# Side-chain changes in a minibinder against a Serratia fimbrial-type adhesion domain

The surface that the binder covers on this Serratia fimbrial-type adhesion domain-containing protein consists mainly of β-strands, bordered by loops and a short helical turn. The binder is a 69-residue miniprotein. All structures and binding effects described here come from computation, not experiment.

Target sequence: MKVKNLFAVLFLTTFAFSSAAMAEGSGRMTVSGSIIKTQTSCAIAPESIDQTVTLGQVADAALLENNGSGKSVPQHFNIRLEDCEVSGGNSVTVTFVGVEGKEGRLGITGTASGASVALADGSGNVLELGKPSKSISLQNGNNTLPFTVYLQGDGVPGNIQAGDYQAAAGFMLNFQ

Starting binder: MKLRAKVRVFPSISGDPDKVLIIYLYDDGQFAAVEAPAEEADRVIERYRDNPPEDADKGNVGYLEISSN

Modelled complex:
Amino acid sequence: MKVKNLFAVLFLTTFAFSSAAMAEGSGRMTVSGSIIKTQTSCAIAPESIDQTVTLGQVADAALLENNGSGKSVPQHFNIRLEDCEVSGGNSVTVTFVGVEGKEGRLGITGTASGASVALADGSGNVLELGKPSKSISLQNGNNTLPFTVYLQGDGVPGNIQAGDYQAAAGFMLNFQ
Amino acid sequence: MKLRAKVRVFPSISGDPDKVLIIYLYDDGQFAAVEAPAEEADRVIERYRDNPPEDADKGNVGYLEISSN
């Protein structure tokens, strides 16, 4: 069934939405910015589509540092892309979405409290939920998009409680 | 024959509090993302849970769990 309300397609048509300025009533179109000459298309490797990162138990002492804004040791994860065909456009951004905790970090559930999950790119830049990453260059074939994840205290030492925790993020790729 | 999807719901990319982003991961590796009004999320989830959209794509979305265990 062809489904007109596919948001994956609508999300891709959001890229084409910039050309919706073409919908001006006179039939004249004002083009601003660059015209995308080619597309880069990749497949997300199966192991990257639905992965789990275990941060382990984090000592409350680590989170209590820096007036309750202390960080756990970062863990690395990757989003691996396969079968990339780079034709003129050769980069990707990644946007993470999820229930917000503190300052654009992921909120946690479970018995632990007073902390949230931070995501960072391969250069250590913290990624805020809902905001695209910096562009990551792609090559033909396989590409690896590196990230780190860690727990960070929310800045209120009295709220920090040890316990189990869980968080989830969706991610979306935008090929440029 | 039908494909089952693992479904996760997230806040809208646009930040609109009245919308949600629904991500489907199907058993054959296909995936889809749909933005829907928050009030209609359950209906939209069930519409595509077993029947991936024709234009489902392998390259655009996924999700990540982070845990203590």

Each candidate is built from and compared with the parent sequence, the best design up to that point. Residues belong to the binder unless assigned to the target.

## 1. Ala33 and Gly62

Changing Ala33 to Leu and Gly62 to Tyr ranks worse. Both changes add bulk, in the third and fourth strands respectively. Neither this candidate nor the starting binder can be placed reliably on the target, so contacts offer no explanation.

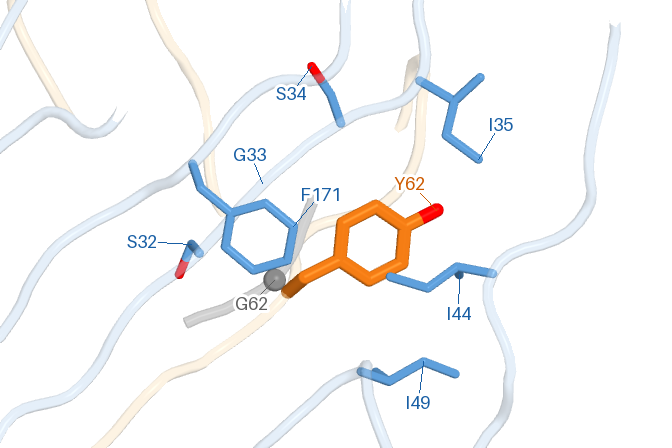
Gly62 to Tyr near target Ile44, Ile49 and Phe171, with the old residue gray, the new one orange and target residues blue. Each close-up shows one of several predicted models, with close polar atoms joined by dashes; the discussion ignores those that don't recur across predictions.

## 2. Ile13 and Tyr24

Ile13 to Leu, together with Tyr24 to Phe, ranks better, and both are carried forward. The binder now has a credible pose, in which loop residue Leu13 lies against target Met172, a suitable nonpolar partner. Phe24, in the second strand, makes no consistent target contact. Either change could be responsible.

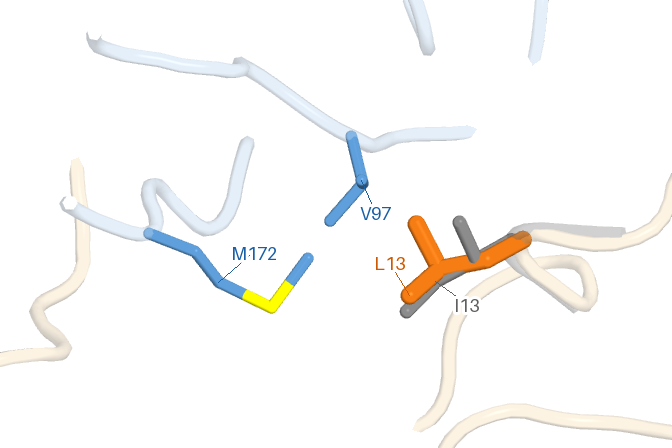
Ile13 to Leu beside target Val97 and Met172, with the old binder superimposed on the new pose.

## 3. Asp27 and Pro52

With Asp27 changed to Glu and Pro52 to Met, predicted affinity is lower. Neither loop residue has a persistent target contact in the parent sequence, yet the pose becomes uncertain. Removing proline may loosen the binder's own fold.

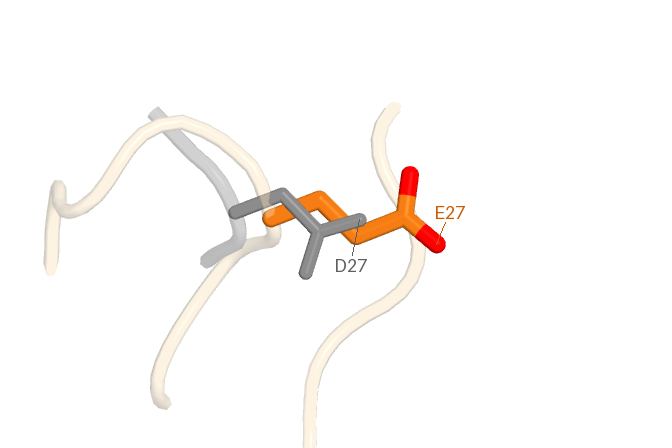
Asp27 to Glu, superimposed on the earlier pose, with no target residue near enough to draw.

## 4. Lys6, Asp27 and Phe31

Lys6 to Leu, Asp27 to Glu and Phe31 to Gln together are predicted to stabilize the complex greatly, and enter the parent sequence. First-strand position 6 gives up its salt bridge to target Asp50. Glu27 makes no lasting contact, and third-strand Gln31 only grazes target Ile44 and Ile49.

The pose shifts: Leu64 gains packing against target Phe96 and Ser68 against target Asp164, while Phe10 leaves target Gly98. The benefit may come from this reseating, but no single change can be credited.

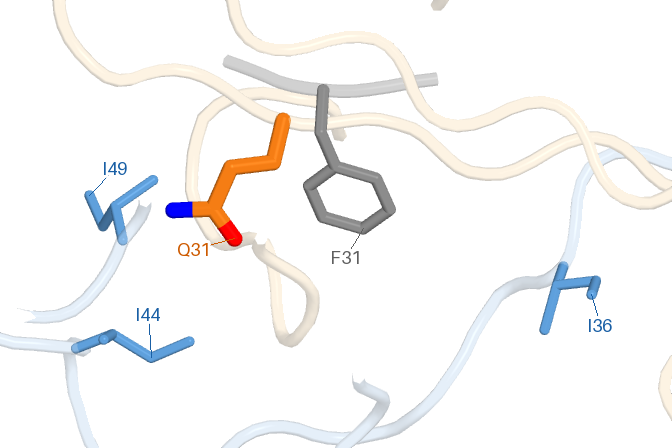
Phe31 to Gln near target Ile36, Ile44 and Ile49.

## 5. Leu25 and Glu35

Changing Leu25 to Ser and Glu35 to Ala ranks much worse. Second-strand Leu25 rests on target Ile49 and Asp50, contacts that the small, polar serine loses. Position 35, in the third strand, keeps its backbone hydrogen bond to target Ser34, so the leucine seems the likelier loss. The packing gained by Leu64 and Ser68 also disappears.

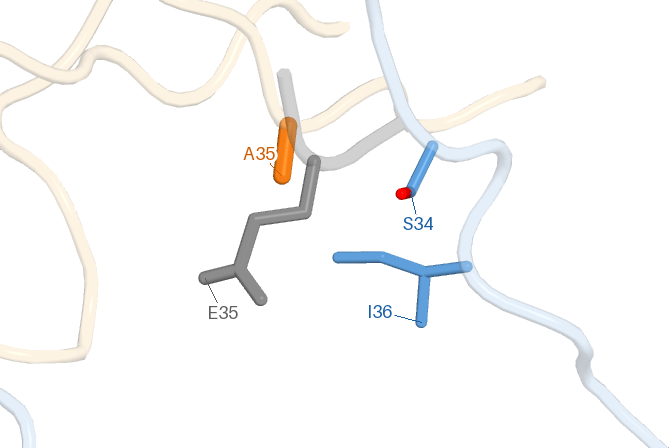
Glu35 to Ala beside target Ser34 and Ile36.

## 6. Arg47 and Ile66

Predicted affinity is much lower with Arg47 changed to Asn and Ile66 to Leu. In the helix, the shorter asparagine nearly loses contact with target Val31. Fourth-strand Leu66 still packs against target Leu55, Val117 and Val149, and adds target Ala167. However, Leu64 leaves target Phe96, and Glu65 loses its hydrogen bond to target Gln166. Leucine's different branching may displace these neighbors, although Asn47 could also contribute.

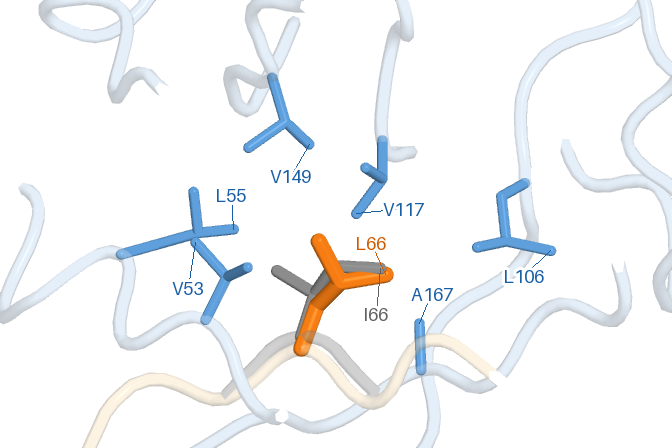
Ile66 to Leu among target Val53, Leu55, Leu106, Val117, Val149 and Ala167.

## 7. Val61

Val61 to Tyr is predicted to stabilize the complex and is retained. This fourth-strand position keeps its packing against target Met172 and gains a hydrogen bond to the backbone of target Ile36. Tyrosine probably suits the site by combining a broad nonpolar face with a polar tip. Elsewhere, Pro11 meets target Val99 and Leu64 meets target Gln51, while Ser68 leaves target Asp164.

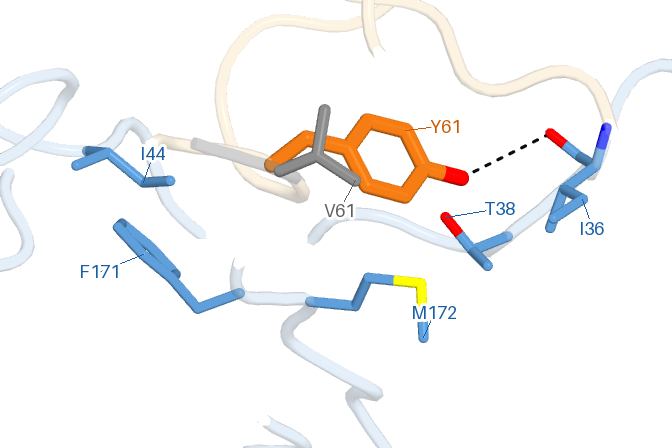
Val61 to Tyr near target Ile36, Phe171 and Met172.

## 8. Phe10, Tyr63 and Ser67

The combination of Phe10 to Glu, Tyr63 to Phe and Ser67 to Thr ranks far worse. First-strand Phe10 covers target Val97, Ala169 and Gly170, whereas glutamate reaches only the valine. In the fourth strand, Phe63 and Thr67 preserve their predecessors' contacts, making a charge on this nonpolar patch the most plausible cause. The contacts gained in candidate 7 are also lost.

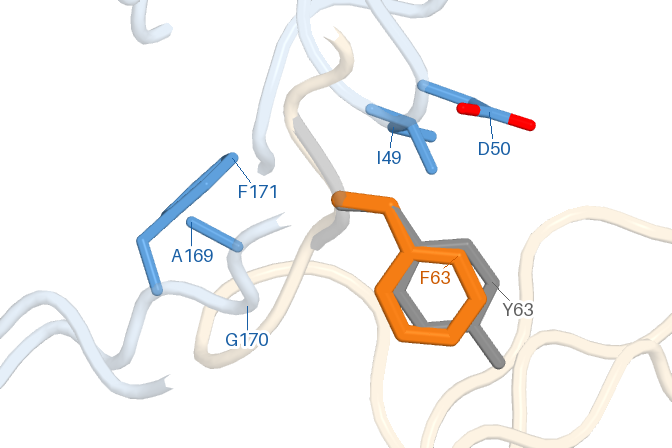
Tyr63 to Phe near target Ile49, Asp50 and Phe171.

## 9. Gln31 and Tyr63

Gln31 to Tyr with Tyr63 to Val is predicted to destabilize the complex severely. Tyr31 settles against target Ile49, while Leu25 loses that contact and may be displaced. Val63 keeps its backbone hydrogen bonds to target Ile49 and Gln51 but no longer packs against target Asp50, perhaps because it is too short. Around target Val97, Leu13 gains contact and Leu21 loses it.

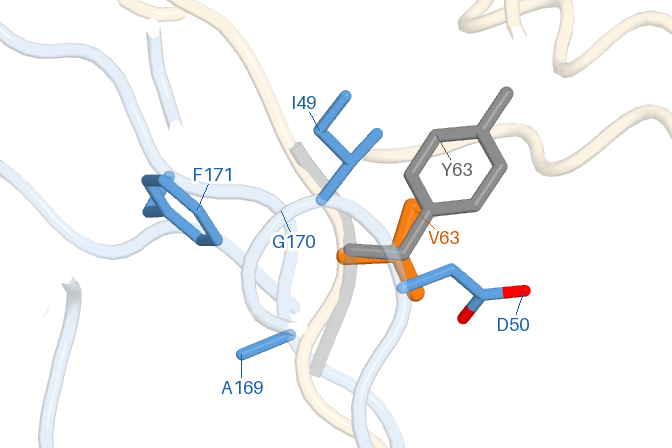
Tyr63 to Val near target Ile49, Asp50 and Phe171.

## 10. Gly29 and Tyr63

Predicted affinity is higher with Gly29 changed to Phe and Tyr63 to Leu, and both join the parent sequence. Third-strand Gly29 has no stable contact, whereas phenylalanine covers target Pro46 and Ile49, plausibly burying more nonpolar surface. Leu63 keeps the backbone bonds and, unlike valine, still reaches target Asp50. Leu13 gains target Val97, while binder residues 33 to 35 lose contacts with target Ser34, Ile35 and Ile36.

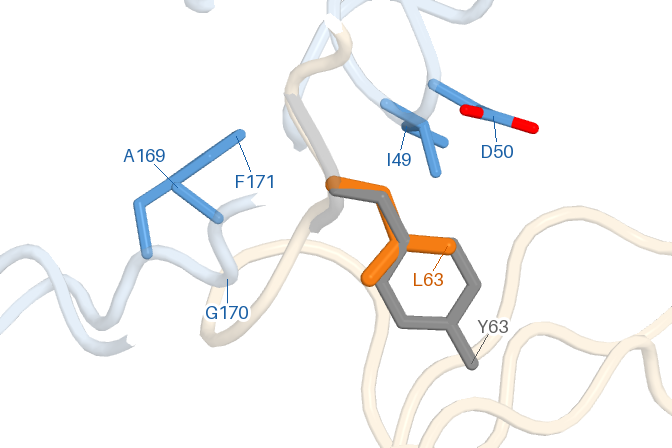
Tyr63 to Leu near target Ile49, Asp50 and Phe171.

## 11. Leu13, Ser67 and Ser68

Changing Leu13 to Arg, Ser67 to Gln and Ser68 to Asp leaves the ranking about level, and the parent sequence stands. Arg13 keeps target Met172 but loses target Val97. Gln67 adds packing against target Thr52 and Gln166. Loop residue Asp68 adds a backbone bond to target Gly56 but brings a like charge near target Asp164, as Glu65 now does near target Asp50. Gains and losses may cancel.

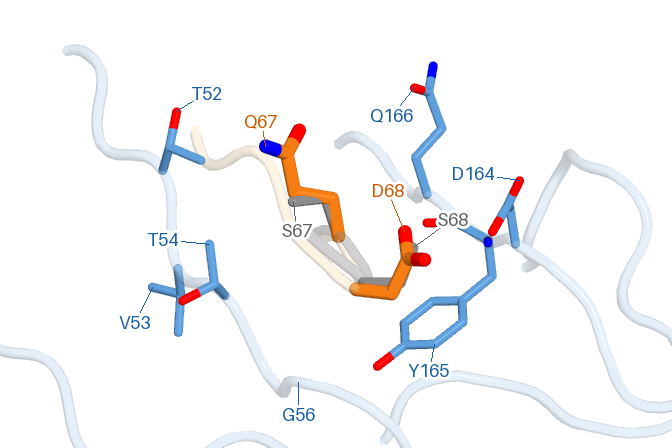
Ser67 to Gln and Ser68 to Asp near target Thr52, Gly56, Asp164, Tyr165 and Gln166.

## 12. Asn69

Asn69 to Asp leaves predicted affinity essentially unchanged and is not adopted. The terminal asparagine only brushes target Thr54 and Asp164. Aspartate places a negative charge near the latter, which a flexible chain end may tolerate.

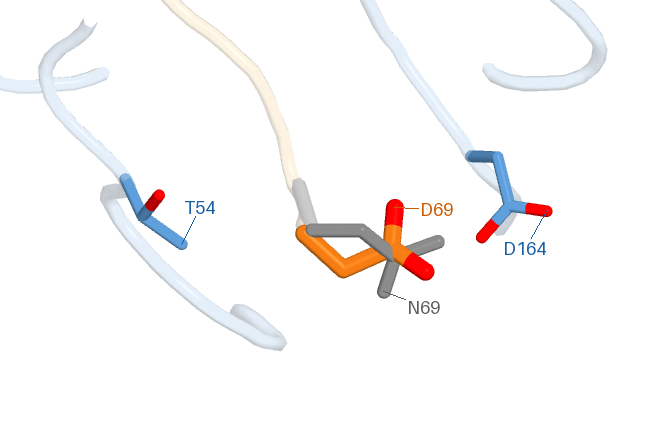
Asn69 to Asp beside target Thr54 and Asp164.

## 13. Glu65

Glu65 to Arg ranks much worse. Arginine keeps the fourth strand's backbone bonds to target Gln51 and Val53 and forms a salt bridge with target Asp50. However, the hydrogen bond to target Gln166 is lost, as is the packing of Lys58 against target Ala43. These interactions appear to matter more than the new charge pair or the contacts that Ala33 and Val34 regain.

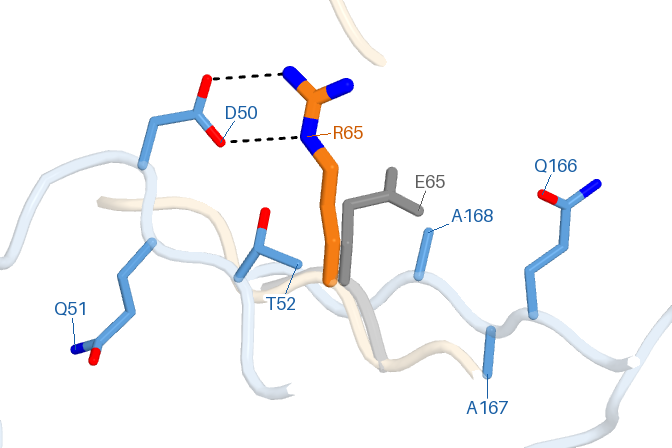
Glu65 to Arg among target Asp50, Thr52 and Gln166.

## 14. Phe10 and Lys58

Phe10 to His with Lys58 to Met is predicted to destabilize the complex strongly. In the parent sequence, loop residue Lys58 packs against target Ala43 and makes a backbone bond to target Ile44, while Phe10 covers its nonpolar patch. The candidate has no reliable pose. As in candidate 8, a more polar residue at position 10 may be unsuitable, but neither candidate isolates it.

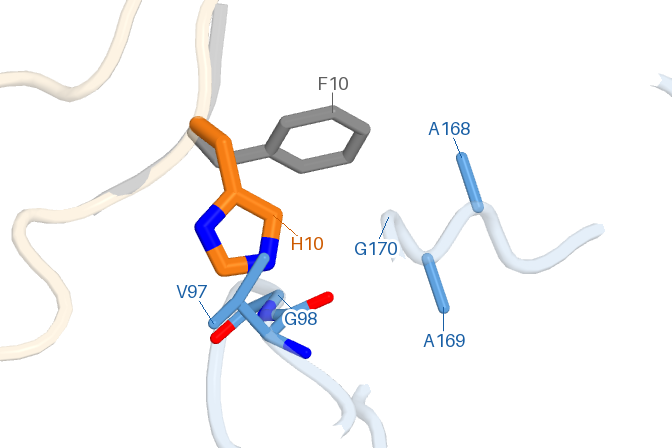
Phe10 to His near target Val97, Ala169 and Gly170, superimposed on the earlier pose.

## 15. Phe29, Ala41 and Tyr61

Predicted affinity is far lower with Phe29 changed to Gly, Ala41 to Met and Tyr61 to Pro. Glycine gives up target Pro46 and hardly reaches target Ile49, while helical position 41 has no regular contact before or after. Pro61 still touches target Met172, but proline lacks a backbone NH and may distort the strand. Nearby Lys58 loses its contacts with target Ala43 and Ile44.

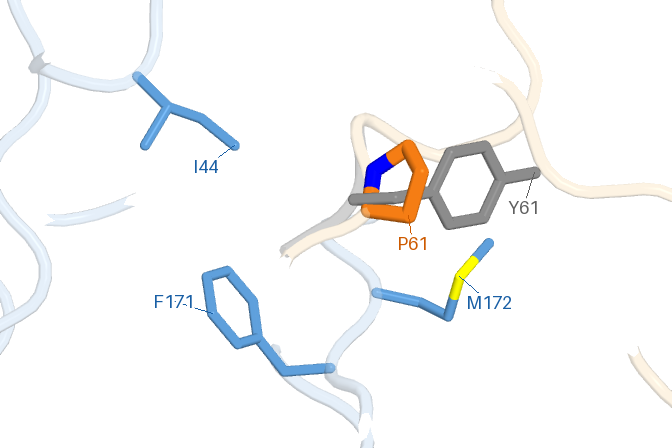
Tyr61 to Pro near target Ile44, Phe171 and Met172.

## What the target favors

Candidate 10 is the best design overall. It ranks far better than the starting binder, and its interface is predicted with confidence.

Final binder: MKLRALVRVFPSLSGDPDKVLIIFLYEDFQQAAVEAPAEEADRVIERYRDNPPEDADKGNYGLLEISSN

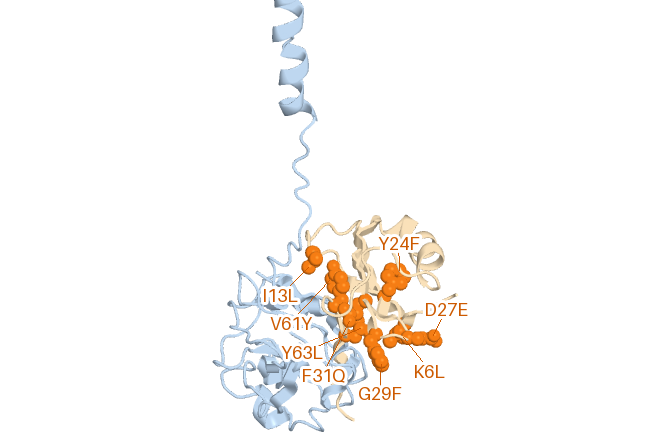
The final complex, with the target pale blue, the binder pale orange and side chains that differ from the start as orange spheres.

The predictions favor an extended segment, binder residues 60 to 68, whose backbone pairs with target residues 49 to 55 on one side and 165 to 173 on the other. Along it, nonpolar side chains carry the packing: Leu64 against target Phe77 and Phe96, and Ile66 against target Leu55, Val117 and Val149. The favored neighbors are tyrosine at 61 over target Met172, a residue at 63 long enough to reach target Asp50, and glutamate at 65 to bond with target Gln166.

Nonpolar residues are also favored on both flanks. Phe10, Pro11, Leu13 and Leu21 cover the patch around target Val97, while Leu25 and Phe29 cover target Ile49. The binder's C-terminal end appears more tolerant.

The predictions argue against arginine at 65, despite its salt bridge. Less directly, because these changes came with others, they disfavor polar residues at 10 or 25, glycine at 29, proline at 61, valine at 63 and leucine at 66.